Nanobody variants against an aminomethyltransferase folate-binding domain-containing protein

The target was an aminomethyltransferase folate-binding domain-containing protein from Alphaproteobacteria.

Target sequence: MTATRLFDRAVIRLSPREGSGESVADFLQGLVTSDVRKLLPVWTGLLSPQGKALFDFVVWPAGADMLIDCEAAAADALVRRLSMYRLRKAIDIARDDGVSVHWRAHLGDAAAADPRLPGLGERWIAAIDAADPDESETGADAAWLAHRLALGVTEGRAELGDGETLWLECNAAELHGVSFTKGCFVGQENTARMNWRQKVNRRLVVVPLARSDEKRRRVAYPELGLAVDHLRIEDIAPELAPAWLTAGLS

Starting nanobody, with each chain numbered sequentially as shown: EVQLLESGGGLVQPGGSLRLSCAASGFDLDESVLSWVRQAPGKGPEWVSAIVWDVGITDYADSVKGRFTISRDNSKNTLYLQMNSLRAEDTAVYYCAKVNPYDYFIIEYRGQGTLVTVSS

Structure prediction before any mutation:
């Protein structure tokens, strides 16, 4: 059986405390770049006040709760940041180690398509209570990396930077990671200004390692022969721009 | 090394206004929640307001909501409390505080305070 678990992902659960009347959706809605009051799951970002990417993640519905599917390595930092932004709101925010993120490359019968791009495949959250005896220790992480990079999709702090890259430079518009109609979010003023003035002159792009500009390289993946570069639009060779990005470059 | 230096206190008539300032240094403001706390004569400390420094998210005690505004100036590392429609019960020593970012009722550091007296 093919492994589906992404061990490099963690799940953060946001829950209203019983009797509080708090809305987790309203809390996240004022912070993140996407509309979490509409159809979920959604890919989104938490930005600096200057509109730079700090965290990217997928938000999932869970009744009165919401789930954040994020990098495992960044999960504790994300919990701390959200907990600070909560102030006195009666919302519990913690890692939920009882569930895991799953992926497969082909659309099946029960799971949602990845909200960024249908070609990325299916994604879901499932309980860990019964260990899947057919899952390998490494799970599906390597296959996911190869698959998403083959489609040119960037994600995570190593590729997007930590406070260094404008959200639109992360291809957030093309990958459905921003709403300009939802109301306020952290970093919205600069993000909307860059969008309105068409001043987004650079993009993150997946390139062959042999063609990577070392001065613009964010991450190298030597075993895949790929890199993520932060290039000016005019420096992106047309044959290297994925179809979903090409429409946004014009 | 944490320093919090309040100023701007004084005598003011009921219905008047006053702006308090707090110069902050010696810690990472962008990872901090700052607060105003007050202590009236013979009373315990009372939380007034808090701000998450980097994003400017605020919260207020019900007793001051609508009358007081917390703000900050990133370029000057300065916290402010604009106090309008002052009442006699607002008379207190006002302290600027660095609070625990996950439980802002826990004061980690505070300044010496500035006295506000609201009296006719």
């Amino acid at each position: 059986m093919t492994a589906t678990r992404l061990f490099d992902r963690a799940v953060i659960r946001l829950s209203p405390r019983e009797g509080s009347g708090e809305s987790v959706a309203d809390f996240l809605q004022g912070l993140v770049t996407s509309d979490v009051r509409k159809l979920l799951p959604v890919w989104t970002g938490l930005l600096s006040p200057q509109g730079k990417a700090l965290f990217d993640f997928v938000v999932w519905p869970a009744g009165a709760d919401m789930l954040i599917d994020c990098e495992a390595a960044a999960a504790d930092a994300l919990v701390r940041r959200l907990s600070m932004y909560r102030l006195r709101k009666a919302i519990d925010i913690a890692r939920d180690d009882g569930v895991s993120v799953h992926w497969r490359a082909h659309l099946g019968d029960a799971a949602a398509a990845d909200p960024r791009l249908p070609g990325l495949g299916e994604r879901w959250i499932a309980a860990i209570d019964a260990a899947d005896p057919d899952e390998s220790e490494t799970g599906a992480d390597a296959a996911w990396l190869a698959h998403r990079l083959a489609l040119g999709v960037t994600e995570g702090r190593a590729e997007l930077g930590d406070g260094e890259t404008l959200w639109l430079e992360c291809n957030a518009a093309e990958l459905h990671g921003v709403s300009f109609t939802k109301g306020c979010f952290v970093g919205q003023e600069n993000t909307a200004r860059m969008n309105w003035r068409q001043k987004v002159n650079r993009r993150l792009v997946v390139v062959p390692l042999a063609r990577s500009d070392e001065k613009r390289r964010r991450v190298a993946y030597p075993e895949l022969g790929l890199a993520v570069d932060h290039l000016r639009i005019e420096d992106i060779a047309p044959e290297l721009a994925p179809a979903w990005l090409t429409a946004g470059l014009s | 090394e944490v320093q919090l230096l309040e100023s701007g206190g004084g005598l003011v008539q009921p219905g008047g206004s006053l702006r308090l300032s707090c110069a902050a240094s010696g810690f990472d403001l962008d990872e901090s929640v700052l607060s105003w706390v007050r202590q009236a004569p013979g009373k315990g400390p009372e939380w007034v307001s808090a701000i998450v420094w980097d994003v400017g998210i605020t919260d207020y005690a019900d007793s001051v909501k609508g009358r007081f505004t917390i703000s900050r100036d990133n370029s000057k590392n300065t916290l402010y409390l604009q106090m309008n429609s002052l009442r006699a019960e607002d008379t207190a020593v006002y302290y600027c505080a660095k609070v625990n970012p996950y439980d802002y009722f826990i004061i980690e550091y505070r300044g010496q305070g500035t006295l506000v007296t609201v009296s006719s």

All structures and binding outcomes here were computed, and none was measured.

The first variant was Y102R, in the binder's CDR3, where the tyrosine lay against target R80 and S83. Carrying arginine, the binder was about unchanged in predicted binding, so the start remained the working design. R102 made a backbone hydrogen bond to target R86, while binder V33 lost touch with target L87. The aromatic ring seemed dispensable here.

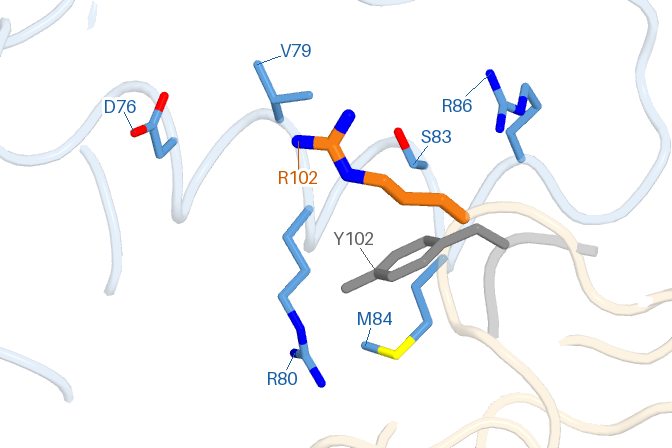
Y102R, with the old side chain in gray, the new one in orange, and target residues including R80, S83 and R86 in blue. These views use one predicted model apiece and draw its polar contacts as dashes; the description keeps to bonds found in a majority of the models.

D54T replaced a CDR2 aspartate that formed a salt bridge with target R81 and a hydrogen bond with target Y85. The mutant was expected to bind much as the working design did and was not kept. Threonine made neither bond and only grazed target P49, so the contacts did not explain why the swap was tolerated.

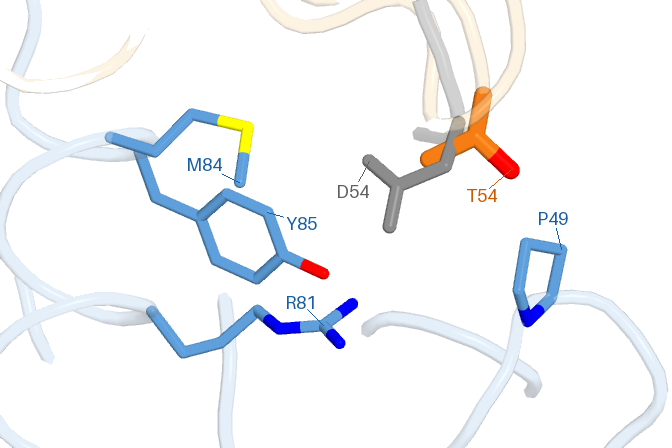
D54T beside target P49, R81, M84 and Y85.

V52M lengthened a CDR2 side chain nestled among target M84, Y85 and L87. The computed verdict was a large loss, and valine stayed. The variant could not be placed reliably on the target. A compact, branched valine probably filled this hydrophobic spot, leaving little room for methionine.

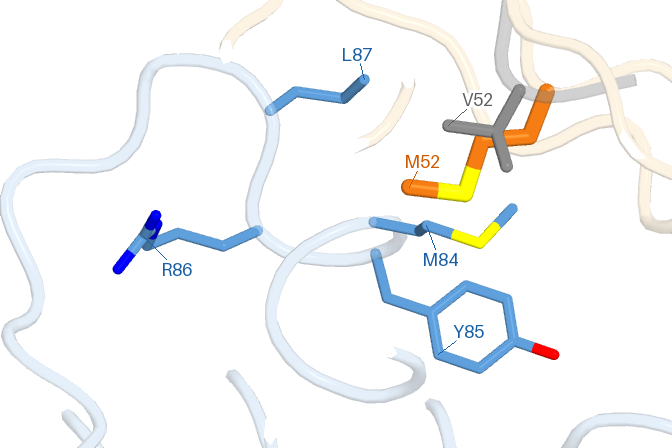
V52M among target M84, Y85, R86 and L87.

I57V/Y102E shortened the CDR2 isoleucine resting on target Y85 and replaced the tyrosine against target R80 and S83. With both swaps, predicted binding fell far below that of the working design, and neither was kept. No dependable complex emerged. Reduced packing, the new negative charge or both could have been responsible.

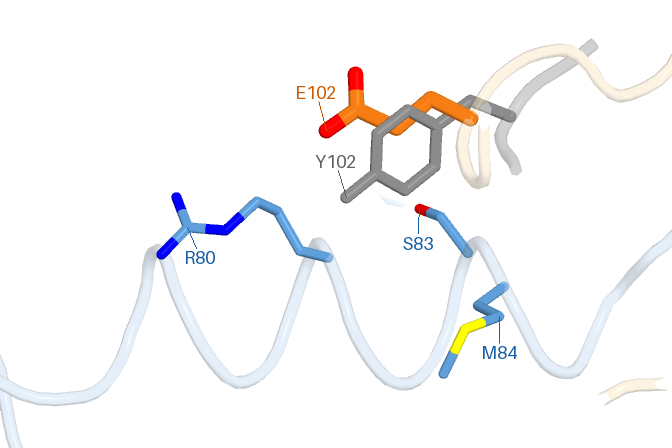
The Y102E swap near target R80, S83 and M84.

I57R put a long, basic side chain in place of that same isoleucine on target Y85. This mutant was expected to bind far more avidly than the working design and took its place. R57 still leaned on Y85 and also hydrogen-bonded to its backbone. Target R80 gained a salt bridge and a backbone hydrogen bond with binder E31, plus packing from binder P101, while binder V33 slipped off target L87. The gain may have come from the arginine's own bond or from the fuller engagement of R80.

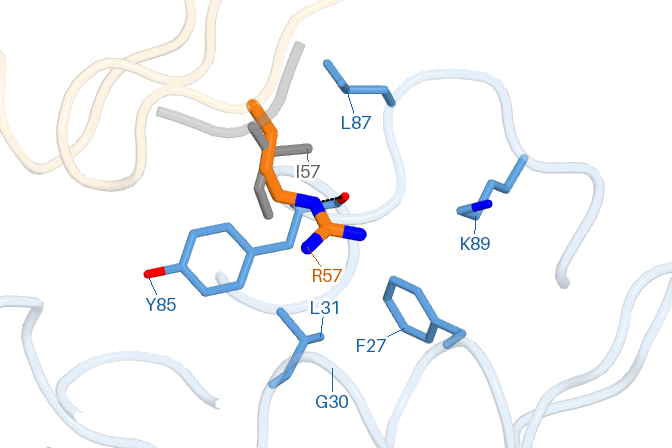
I57R with target L31, Y85, L87 and K89.

P101V/F105D changed two CDR3 residues. The proline touched target R80 and M84 and shared a main-chain hydrogen bond with M84, whereas the phenylalanine had no consistent partner on the target. The prediction was a gain, and the pair joined I57R in the working design. V101 kept the packing without the hydrogen bond, D105 formed a salt bridge with target R88, and binder Y104 bonded to the backbone of target M84. Binder D59 and Y60 gave up their contacts with R88, including a salt bridge, so that arginine effectively changed acidic partners. This variant alone could not divide the credit between the swaps.

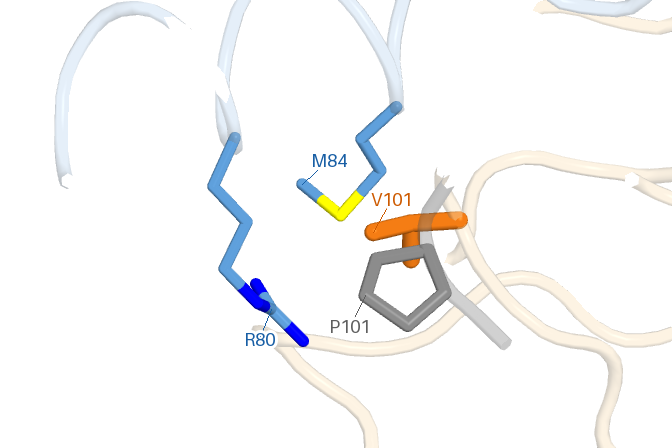
The P101V swap beside target R80 and M84.

Y102W enlarged the ring that lay on target R80 and S83, at a residue that now also made a backbone hydrogen bond to target R86. Carrying tryptophan, the binder was impaired in predicted binding relative to the working design, and the swap was dropped. W102 sat against target V79 and R80 without the S83 and R86 contacts, suggesting that the larger ring could not settle where tyrosine had.

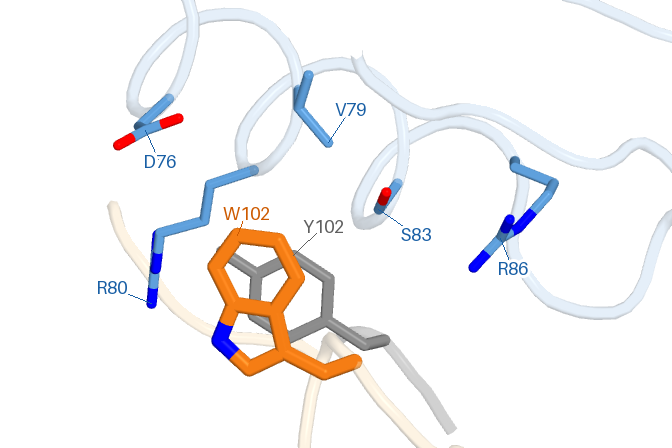
Y102W against target V79, R80, S83 and R86.

E31R/D54K reversed two charges. E31, in CDR1, formed salt bridges with target R80 and R81, while D54 paired with target R81 and contacted target Y85. The mutant was expected to bind far less avidly than the working design and was discarded. No trustworthy binding geometry was found. Repulsion from the target's arginines was the likely cause, although the two swaps could not be separated.

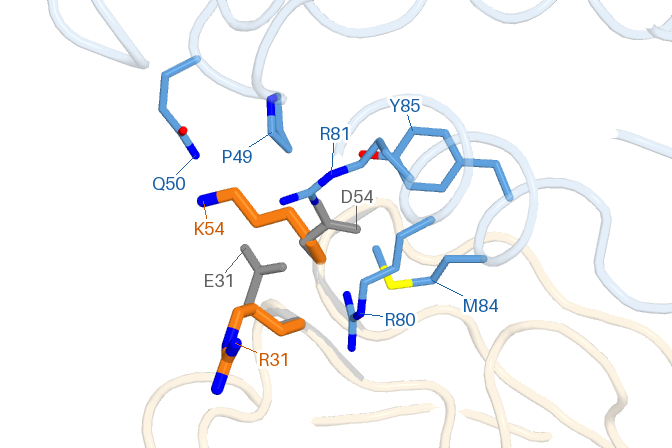
E31R/D54K laid onto the earlier design's pose, near target R80, R81 and Y85.

E31T/D54L replaced the same acidic partners of target R80 and R81 with neutral residues. The modelled result was a loss, so both acids stayed. T31 retained the backbone hydrogen bond to R80 and L54 rested on target P49, but the salt bridges from both positions were gone. Since D54T alone had been tolerated earlier, this basic patch may have needed at least one carboxylate, or leucine may simply have fitted poorly.

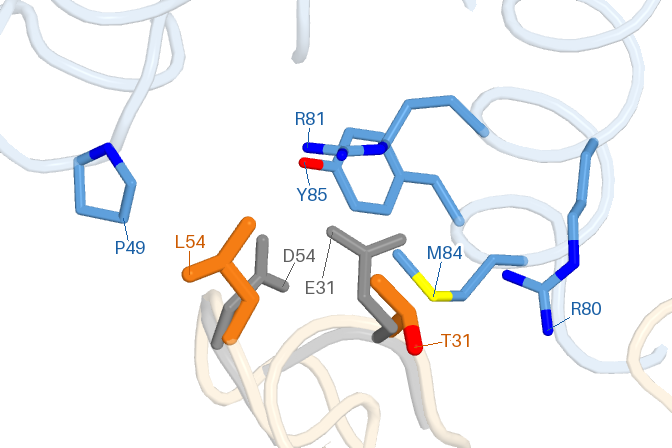
E31T/D54L with target P49, R80, R81 and Y85.

Y102N put a small amide in place of the ring lying along target R80 and S83. With asparagine, predicted binding was weaker than in the working design, and tyrosine was retained. N102 only brushed target S83 and R86. It was probably too short and polar to cover this stretch of helix.

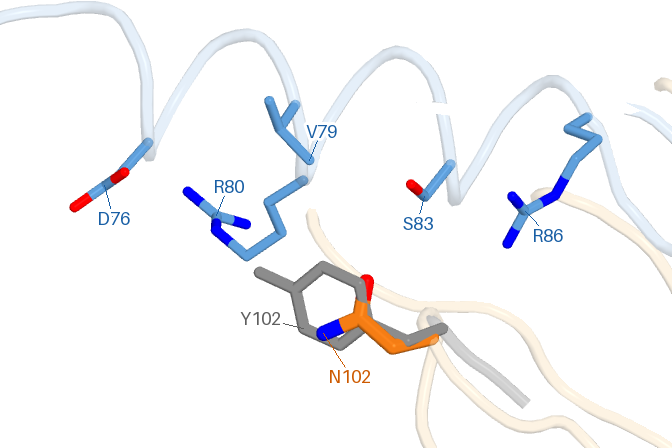
Y102N near target R80, S83 and R86.

Y102L offered the same target residues, R80 and S83, an aliphatic side chain instead. The mutant was expected to bind about as well as the working design and was not adopted. Leucine made only light contact with target V79, R80, S83 and R86. Elsewhere, binder V33 met target L87, binder D54 met target P49, and binder Y104 bonded to the backbone of target S83. Moderate nonpolar bulk, perhaps helped by those adjustments, appeared to be enough.

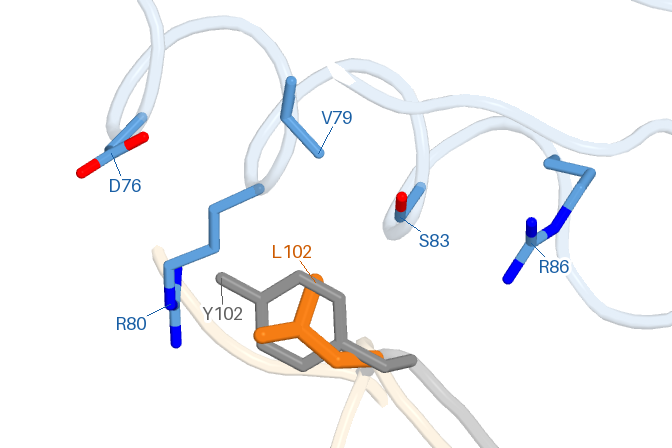
Y102L alongside target V79, R80, S83 and R86.

D54P introduced proline into CDR2, where the aspartate bonded to target R81 and Y85. The computation returned a loss, and aspartate stayed. P54 lay against target M84 and made neither polar bond. Threonine had shed those bonds without evident cost in the starting design, so proline's constraint on the loop may have mattered, or the bonds may have counted for more by this stage.

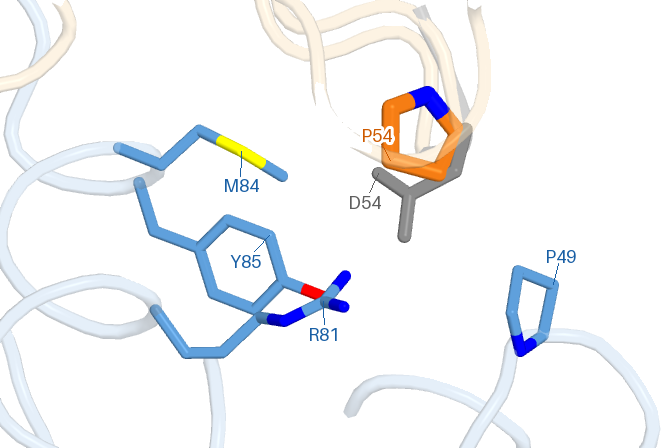
D54P beside target R81, M84 and Y85.

Y104L replaced a CDR3 tyrosine that rested on target L87 and R88 and hydrogen-bonded to the backbone of target M84. Carrying leucine, the binder improved in predicted binding and became the working design. L104 lost the hydrogen bond but held both packing contacts. Binder V33 now reached target L87, and binder R57 settled against target Y85 while coming close to the like-charged target K89. The smaller side chain may have let the neighboring loops sit more snugly.

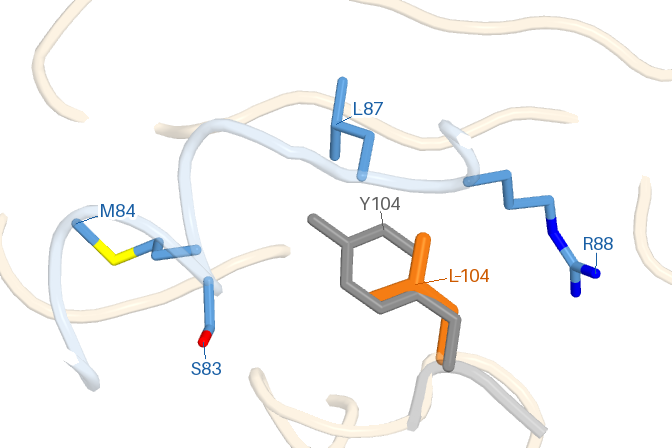
Y104L with target M84, L87 and R88.

Y102D placed a short acid where tyrosine covered target R80 and S83 and bonded to target R86. The mutant was expected to bind far more weakly than the working design and was set aside. D102 scarcely reached S83 and R86, and formed no salt bridge despite the nearby arginines. Lost packing, as with asparagine, was probably compounded by the cost of partly burying a charge, or by repulsion from target D76.

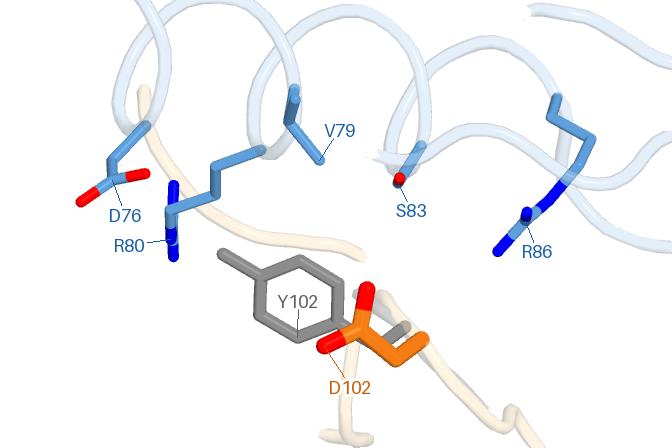
Y102D near target D76, R80, S83 and R86.

R57I restored the original isoleucine where arginine touched target L31 and Y85, bonded to the Y85 backbone and lay near target K89. The predicted effect was neutral, and arginine stayed. I57 touched only Y85, and binder D59 lost contact with target L87. The arginine's large earlier advantage thus seemed to depend on context. The CDR3 swaps may have made it redundant, or the nearness of K89 may have offset its hydrogen bond.

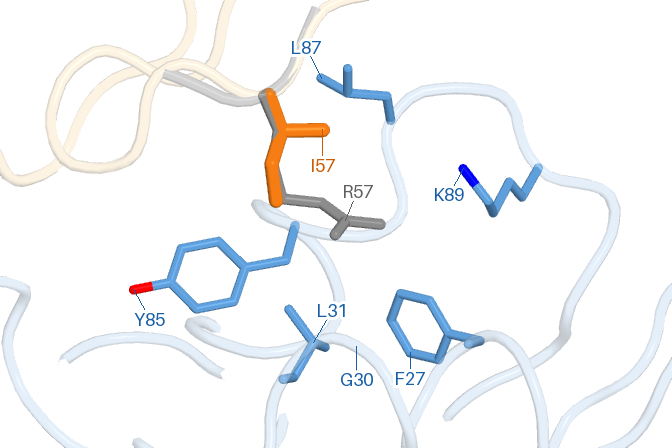
R57I among target L31, Y85, L87 and K89.

V101P returned proline to the CDR3 position where valine pressed against target R80 and M84. With proline back, predicted binding was greatly impaired relative to the working design, so valine was kept. P101 touched only M84, and binder E31 lost its salt bridge and backbone hydrogen bond to R80. Binder D59 gained a bond to the backbone of target R88, and binder R57 was no longer close to target K89, but these apparently did not compensate. This isolated valine's value in the current background, probably as a support for the contacts around R80.

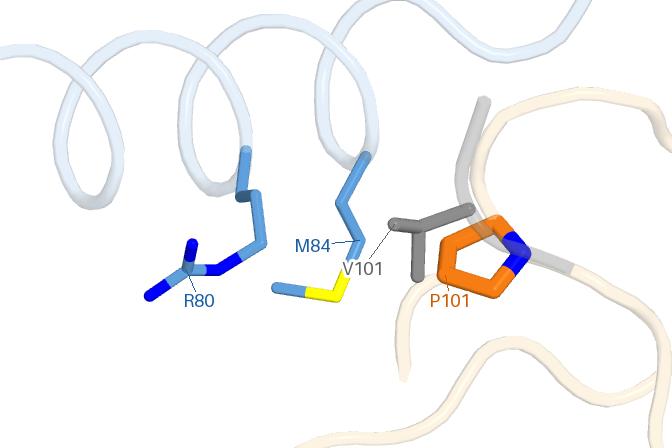
V101P beside target R80 and M84.

The best design overall carried I57R/P101V/Y104L/F105D. It was predicted to bind far better than the start, with a confidently modelled interface.

Final sequence: EVQLLESGGGLVQPGGSLRLSCAASGFDLDESVLSWVRQAPGKGPEWVSAIVWDVGRTDYADSVKGRFTISRDNSKNTLYLQMNSLRAEDTAVYYCAKVNVYDLDIIEYRGQGTLVTVSS

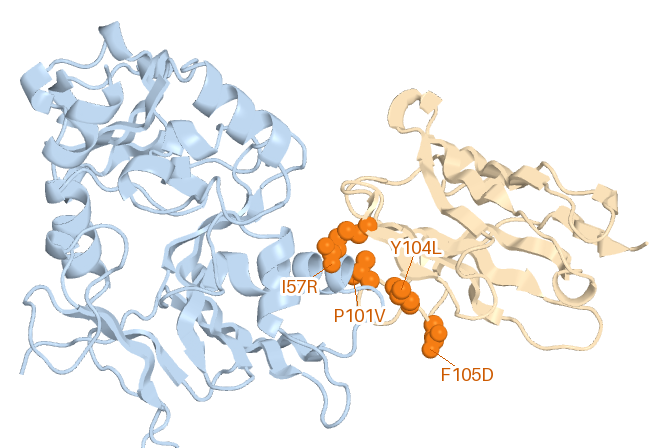
The final complex, with the target in pale blue, the binder in pale orange and the I57R/P101V/Y104L/F105D side chains as orange spheres.

Taken together, the predictions favored compact hydrophobic side chains over target M84, Y85 and L87, flanked by acids facing the target's arginines. Binder V33, V52, V55, V101 and L104 supplied that core, with the best evidence for valine at 52 and 101 and leucine at 104. Binder E31 and D54 met the target's R80 and R81 patch, while binder D105 and framework W47 met target R88, although D105 was never tested alone and V33, W47 and V55 were never varied. Binder position 57 covered target Y85, where arginine helped greatly at first but isoleucine served about as well once CDR3 had changed. At binder position 102, the predictions favored tyrosine or another side chain with a fair length of hydrocarbon, such as leucine or, in the starting design, arginine.

The binder changes they argued against were methionine at 52, proline at 54 or 101, tryptophan or a short polar or acidic residue at 102, and removing the acids at 31 and 54 together, above all in exchange for positive charges.